The binder covered a mostly helical patch on a bacterial Sel1 repeat family protein, where histidines and other aromatic side chains lay beside a short loop carrying an aspartate. Such a surface offers rings to pack against and polar groups to form hydrogen bonds with.

Target sequence: MTPEQFGKQEALPAGTPPSLAAMWHDKQNDWKAAHEAAQDDDSRDGAWVHAYLHRKEGDIGNAHYWYARAGKEPYAGSLDEEWCSITAVLLNR

Starting design, a minibinder of 94 residues: MNKEEFKKIVEEVRKSNEEELEEILDEIDDDFIDFMIFLLENADPGEIKSLFPGSDGAPVSLLLLFIYQKLVERLKKGEIPIEAVEIIEELFFH

This is the structural model for those sequences.
């Protein structure tokens, strides 16, 4: 499944990991639901998605805190490129 | 340092552009960080949060990240307890 196909799904399958669910909610333009899903995931993948969501909203200090917690460098490309990059990784887990 | 001096620095940050912010951060000293530690140990969470208007975005969120990094340095040296770091995380990084 590609990130594009994943984002086009009308609903999430049962058992979708929280970090991946956050990316789907973000693609539906539901930042609050995405953020709640990421907050409830205390893994490195949850922190990674959390960082992206704060970068998207412009809270750069918070974003950098969460990137560090995920063990990732802050993303330098567009938000759309980051969404695709993270979603591709999470789909291949 | 006292609360009014602390608030003045945060207000200067809040009004700053990127270049001005870098200059302010370069001049932040141990007295400022010590006062933040005092607040984290002694003040109510609501009072602490009220001292950082605009904390949900730059430039204030970048000040908070700078403070956080200084607190982590102090923690690694054994100069403050982990609880002080946990309070700033709970208040500003969620």
């Amino acid at each position: 499944m590609t990130p594009e196909q994943f984002g086009k799904q009308e609903a999430l399958p049962a058992g979708t990991p929280p970090s991946l669910a956050a990316m789907w909610h973000d693609k539906q333009n539901d930042w609050k639901a995405a953020h709640e899903a990421a907050q409830d995931d205390d893994s490195r993948d949850g922190a990674w998605v959390h960082a992206y969501l704060h970068r998207k909203e412009g809270d750069i200090g918070n974003a950098h805190y969460w990137y560090a917690r995920a063990g990732k460098e802050p993303y330098a490309g567009s938000l759309d490129e980051e969404w695709c990059s993270i979603t591709a990784v999470l789909l291949n887990r | 340092m006292n609360k009014e001096e602390f608030k003045k620095i945060v207000e200067e940050v809040r009004k700053s552009n990127e270049e001005e912010l870098e200059e302010i951060l370069d001049e932040i000293d141990d007295d400022f960080i010590d006062f933040m530690i005092f607040l984290l140990e002694n003040a109510d969470p609501g009072e602490i949060k009220s001292l950082f208007p605009g904390s949900d975005g730059a430039p204030v969120s970048l000040l908070l990240l700078f403070i956080y990094q200084k607190l982590v340095e102090r923690l690694k040296k054994g100069e403050i307890p982990i609880e002080a770091v946990e309070i700033i995380e709970e208040l500003f990084f969620h």

All structures and binding outcomes described here were computed, and none was measured in an experiment.

In the starting model, binder S61, in the fifth helix, formed hydrogen bonds with target D59 and the backbone of target G61. Binder L65, Y68, E89 and F93 gathered around target Y65, while the backbone of the binder's C-terminal H94 bonded to target H54. Each variant was made from the working design, meaning the best design up to that point, and was compared with it.

The substitution G57E, in a binder loop, left predicted affinity essentially unchanged. The glycine had only grazed target G58 and D59, and the glutamate made just a faint contact with target G58. Adding a charged side chain here created no substantial interaction, and the glycine was kept.

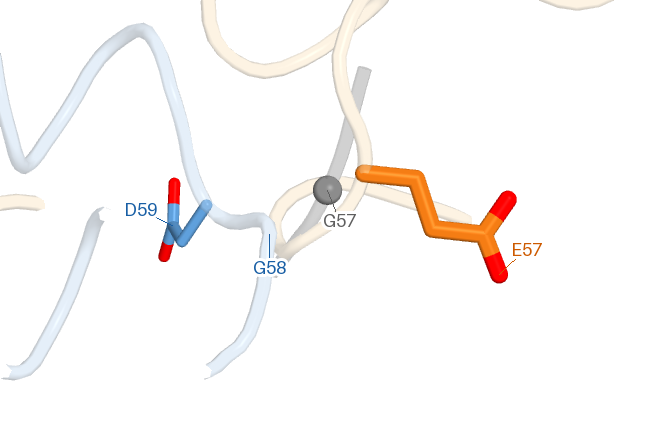
Binder G57E near target G58 and D59, with the old side chain in gray, the new one in orange and target residues in blue. Only one of the repeated predictions is pictured each time, with dashes for its possible hydrogen bonds; the text counts only contacts that most of the models share.

Computed binding also held steady with K8R, in the binder's first helix. Neither lysine nor arginine made a consistent contact with the target. Exchanging one positive side chain for another outside the interface gave the target little to respond to, and the working design stayed as it was.

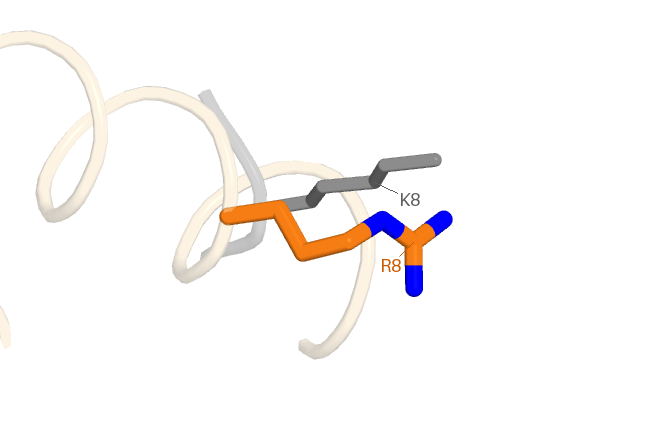
Binder K8R, with no target residue close enough to be drawn.

With F93W, in the binder's C-terminal loop, predicted affinity fell. The phenylalanine had rested against target N62 and Y65, whereas the tryptophan variant could not be placed reliably on the target. Tryptophan is also aromatic, so its larger double ring may have been a poor fit for the space, although the uncertain model could not confirm this.

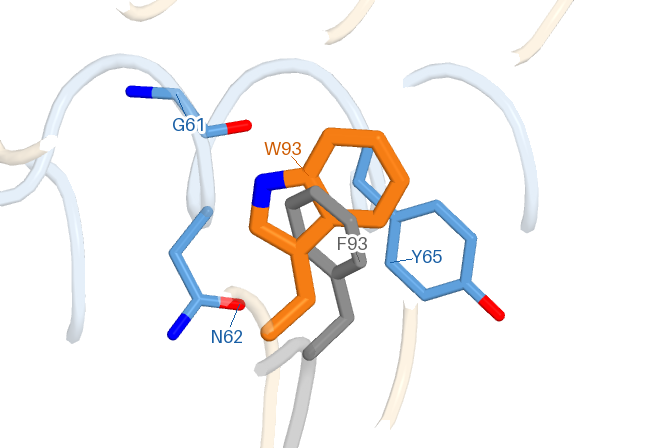
Binder F93W beside target G61, N62 and Y65.

Placing aspartate at the same position, F93D, also sent computed binding down. No dependable bound arrangement emerged, leaving the new contacts unknown. A short, negatively charged side chain prefers to stay hydrated, and it probably could not replace the broad nonpolar face that phenylalanine had presented to target N62 and Y65.

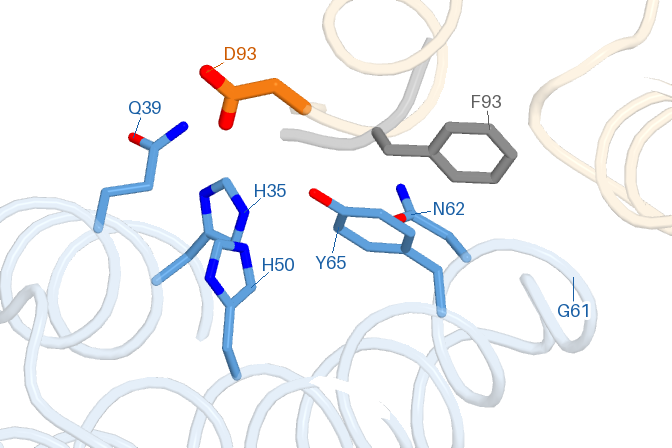
The F93D variant laid onto the earlier design's pose, with target H35, Q39, H50, G61, N62 and Y65.

Predicted affinity fell sharply with F93A. Alanine removed the ring that had met target N62 and Y65, and the binder's placement became uncertain. Because alanine adds neither charge nor bulk, this result suggested that the ring itself had been making an important contribution. Phenylalanine remained in the working design.

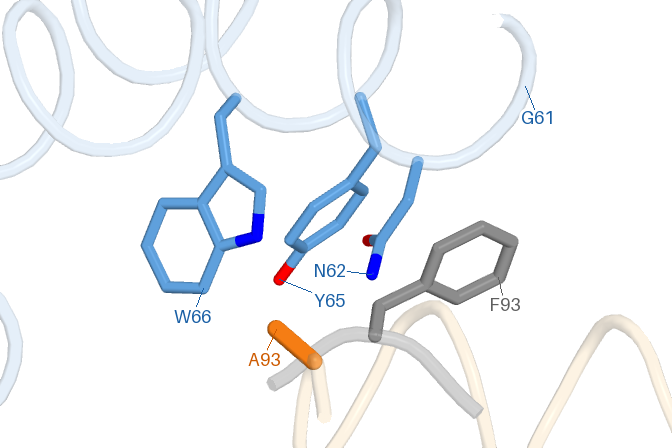
Binder F93A with target G61, N62, Y65 and W66.

In the binder's fifth helix, S61E drove computed binding far down. Serine had hydrogen-bonded to target D59 and the backbone of target G61, and the glutamate variant gave no trustworthy complex. Glutamate is longer, lacks the hydroxyl donor and would bring a negative charge toward target D59. Any of these could have caused the loss, and serine was retained.

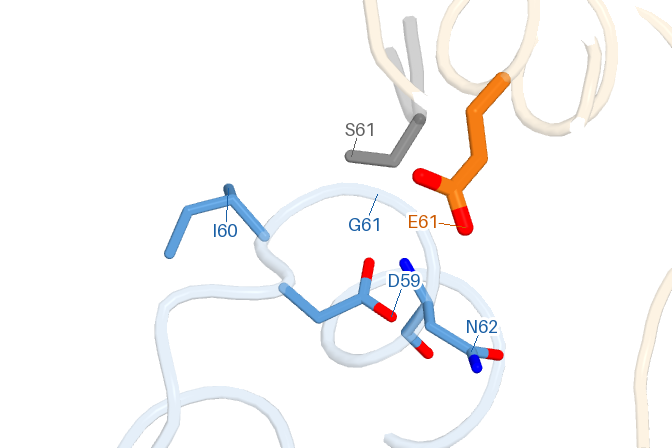
Binder S61E beside target D59, I60, G61 and N62.

The variant F93K showed a fall in predicted affinity. The ring's packing against target N62 and Y65 was gone, and the model did not settle on a position for the binder. Lysine has a stretch of nonpolar carbons, but its flexible chain and charged tip were presumably a poor stand-in for a flat, rigid ring.

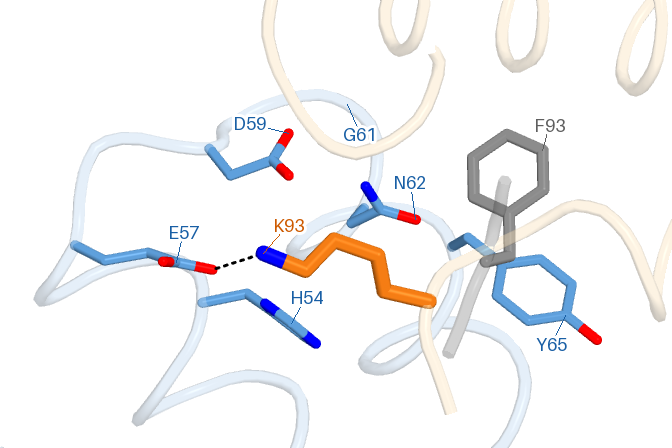
Binder F93K among target H54, E57, D59, G61, N62 and Y65.

Computed binding went down steeply with F93S. Here too, the complex was too uncertain for new contacts to be read. Serine, like alanine, was probably too small to cover the surface of target N62 and Y65, and its hydroxyl offered no evident compensation. The starting sequence was still the working design.

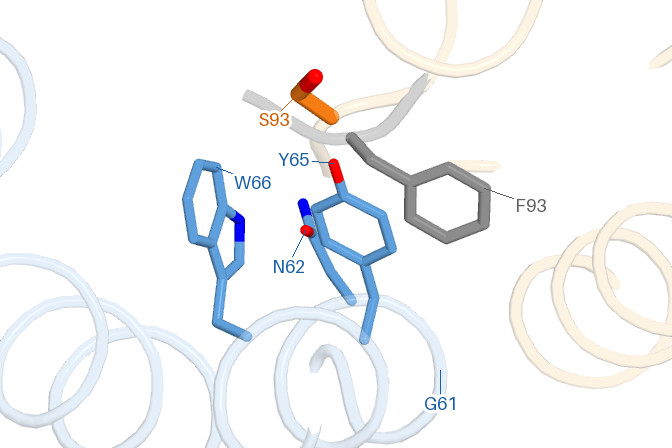
The F93S variant laid onto the earlier design's pose, with target G61, N62, Y65 and W66.

With L65F, in the binder's fifth helix, predicted affinity rose. Leucine had packed against target H64 and Y65, and phenylalanine kept those contacts while also reaching target G61. Glycine has no side chain and leaves its backbone exposed, so a broad ring could plausibly lie over it while still meeting the neighboring aromatic residues. L65F was carried forward.

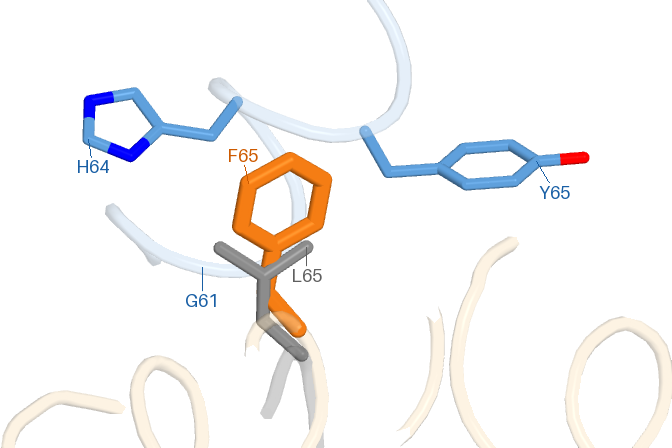
Binder L65F with target G61, H64 and Y65.

At the binder's C-terminus, H94Q sent computed binding up by a large margin. In the working design, the histidine's backbone had hydrogen-bonded to target H35 and H54. With glutamine, the backbone kept H35 and exchanged H54 for target Q39 and H50. Since these bonds came from the main chain, the side chain probably acted indirectly, letting the end of the binder settle more favorably among these polar residues. H94Q joined L65F in the working design.

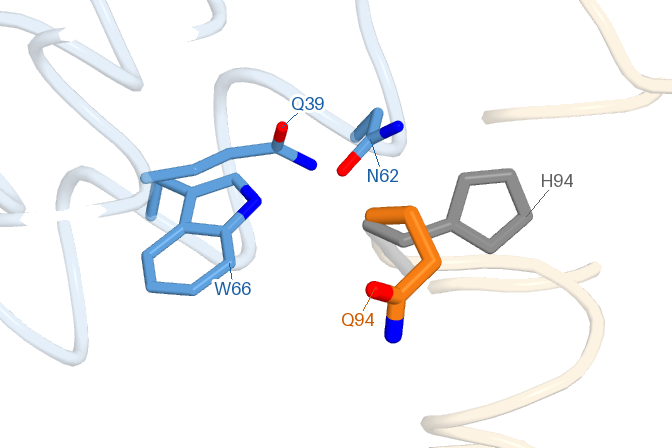
Binder H94Q near target Q39, N62 and W66.

On that background, F93M caused a large fall in predicted affinity. The packing against target N62 and Y65 gave way to a complex that could not be modelled with confidence. Methionine is hydrophobic and fairly close to phenylalanine in size, so the result suggested that nonpolar bulk alone was insufficient and that the ring's shape mattered. The substitution was set aside.

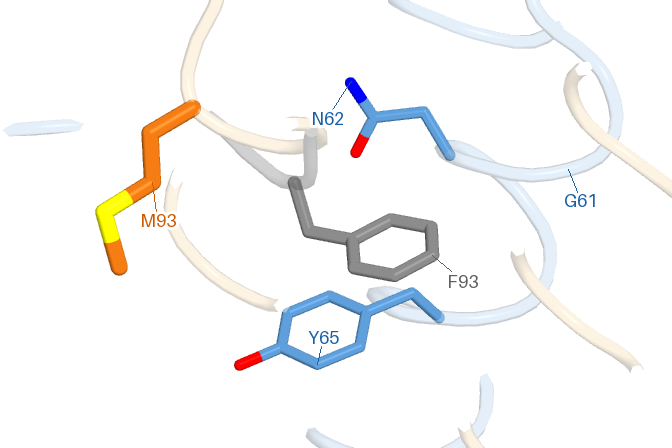
The F93M variant laid onto the earlier design's pose, with target G61, N62 and Y65.

Computed binding went up with D56K, a charge reversal in a binder loop. Aspartate had only brushed target D59, whereas lysine packed against it, and binder S61 gained a hydrogen bond to the backbone of target N62. No salt bridge appeared for the lysine. The benefit may have come from easing repulsion between the aspartates, from closer packing, or from both. The working design now carried D56K+L65F+H94Q.

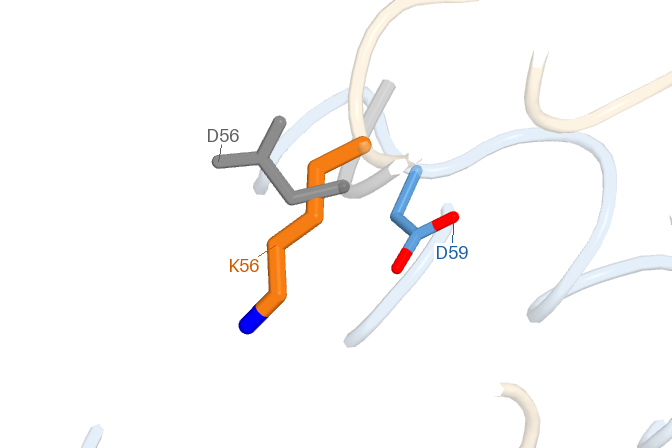
Binder D56K beside target D59.

The substitution L51F, in the binder's fourth helix, made no appreciable difference to predicted affinity. Neither residue stayed in contact with the target. The same chemical exchange had helped at binder position 65, but here the ring apparently had no target surface to lie against. Leucine was kept.

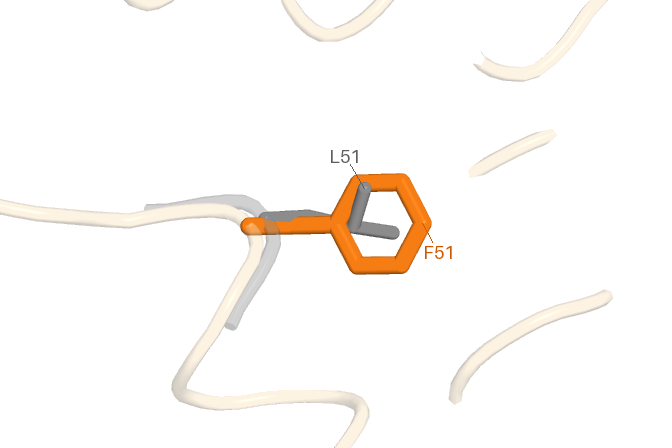
Binder L51F, with no target residue near enough to appear.

When F93R was introduced, computed binding went far down. Arginine gave up the packing against target N62 and Y65, lay against target W66 instead and made a backbone hydrogen bond to target Q39. It also brought its positive charge close to target R69.

The rest of the interface shifted with it. Binder K56 gained a salt bridge to target E57, binder S61 packed against target G61, and binder F92 met target N62. Meanwhile, the hydrogen bonds from binder S61 to the target N62 backbone and from the binder Q94 backbone to target H50 disappeared. The new contacts apparently could not offset the lost ring, the lost bonds and the likely repulsion, and the variant was dropped.

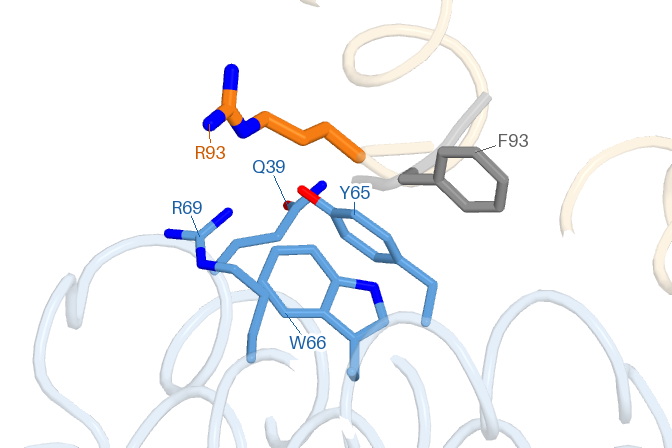
Binder F93R with target Q39, Y65, W66 and R69, the old binder laid onto the new pose.

Predicted affinity fell steeply with F65D. The binder's phenylalanine had spanned target G61, H64 and Y65, but aspartate reached only H64, through packing and a hydrogen bond. Binder K56 also lost its contact with target D59, and binder S61 lost its bonds to target D59 and the N62 backbone. The ring thus seemed to help seat its neighbors as well as cover the target, and it stayed in the working design.

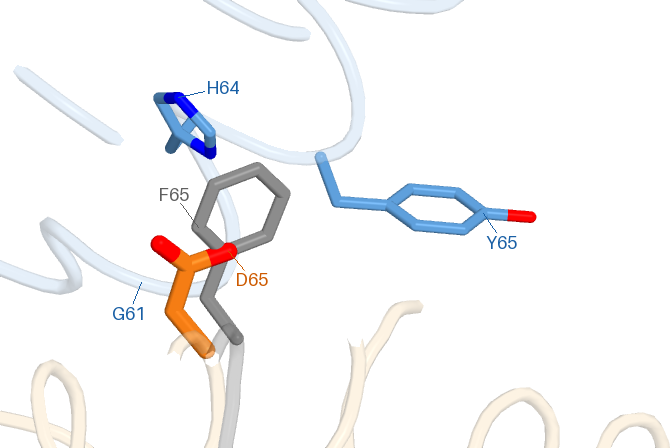
Binder F65D with target G61, H64 and Y65.

With K56R, computed binding stayed about level. The binder's lysine had rested against target D59, while arginine formed a salt bridge with target E57 instead. Either long, positive side chain appeared to suit this acidic stretch. An exposed salt bridge often adds little because both partners must shed water to form it, which may explain the even trade. Lysine was retained.

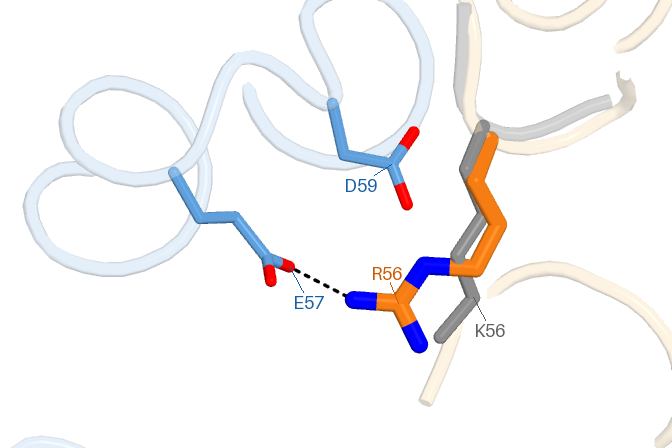
Binder K56R near target E57 and D59.

Shortening the binder's terminal side chain through Q94S made predicted affinity fall. The backbone still bonded to target H35 and H50 but no longer to Q39, and binder S61 lost its bond to the backbone of target N62. As in the comparison with histidine, the side chain seemed to influence how the terminal backbone sat, with glutamine giving the most favorable arrangement of the three. Q94S was not carried forward.

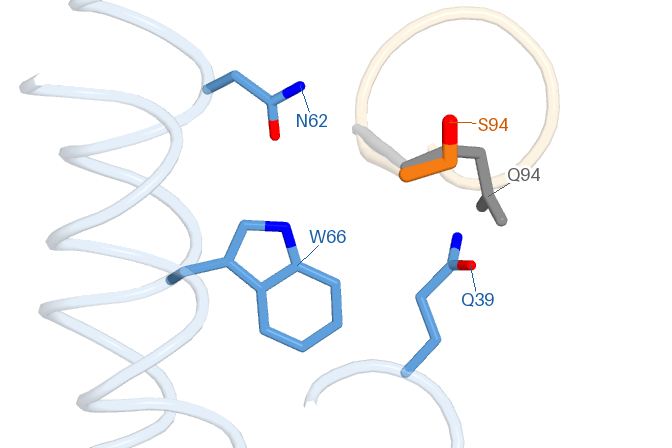
Binder Q94S near target Q39, N62 and W66.

The best design overall was D56K+L65F+H94Q. Its predicted affinity was far above that of the starting design, and its interface was modelled with confidence.

Final sequence: MNKEEFKKIVEEVRKSNEEELEEILDEIDDDFIDFMIFLLENADPGEIKSLFPGSKGAPVSLLLFFIYQKLVERLKKGEIPIEAVEIIEELFFQ

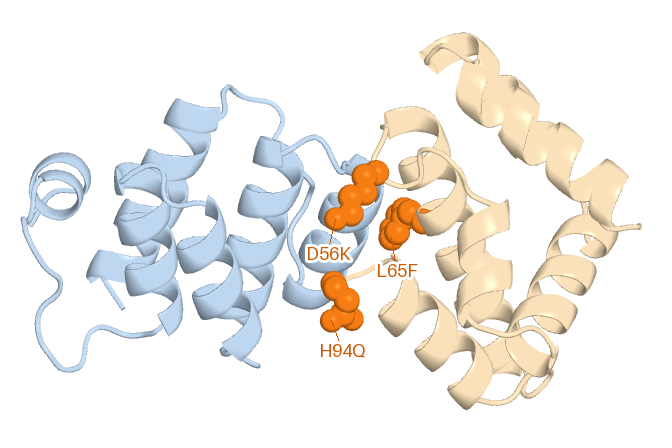
The whole final complex, with the target in pale blue, the binder in pale orange and the side chains changed by D56K+L65F+H94Q as orange spheres.

Taken together, the predictions favored a binder that placed phenylalanines around target Y65. At binder position 93, phenylalanine packed against target N62 and Y65 and outperformed every replacement tried, whether small, charged, flexible and hydrophobic, or larger and aromatic. At binder position 65, phenylalanine covered target G61, H64 and Y65, doing better than leucine and far better than aspartate. Binder Y68 and E89 also lay against target Y65, with E89 adding a hydrogen bond, but neither was varied, so their preferences remained untested.

Around that aromatic center, the predictions favored serine at binder position 61, where it bonded to target D59 and the backbone of G61 and N62. They favored lysine or arginine at binder position 56, facing the acidic target residues E57 and D59, and glutamine at binder position 94, with its backbone engaging target H35, Q39 and H50. The changes to avoid were replacing binder F93, putting an acidic side chain at binder position 56, 61 or 65, and ending the chain in histidine or serine. The substitutions tried at binder positions 8, 51 and 57, which had little or no contact with the target, left computed binding about where it was.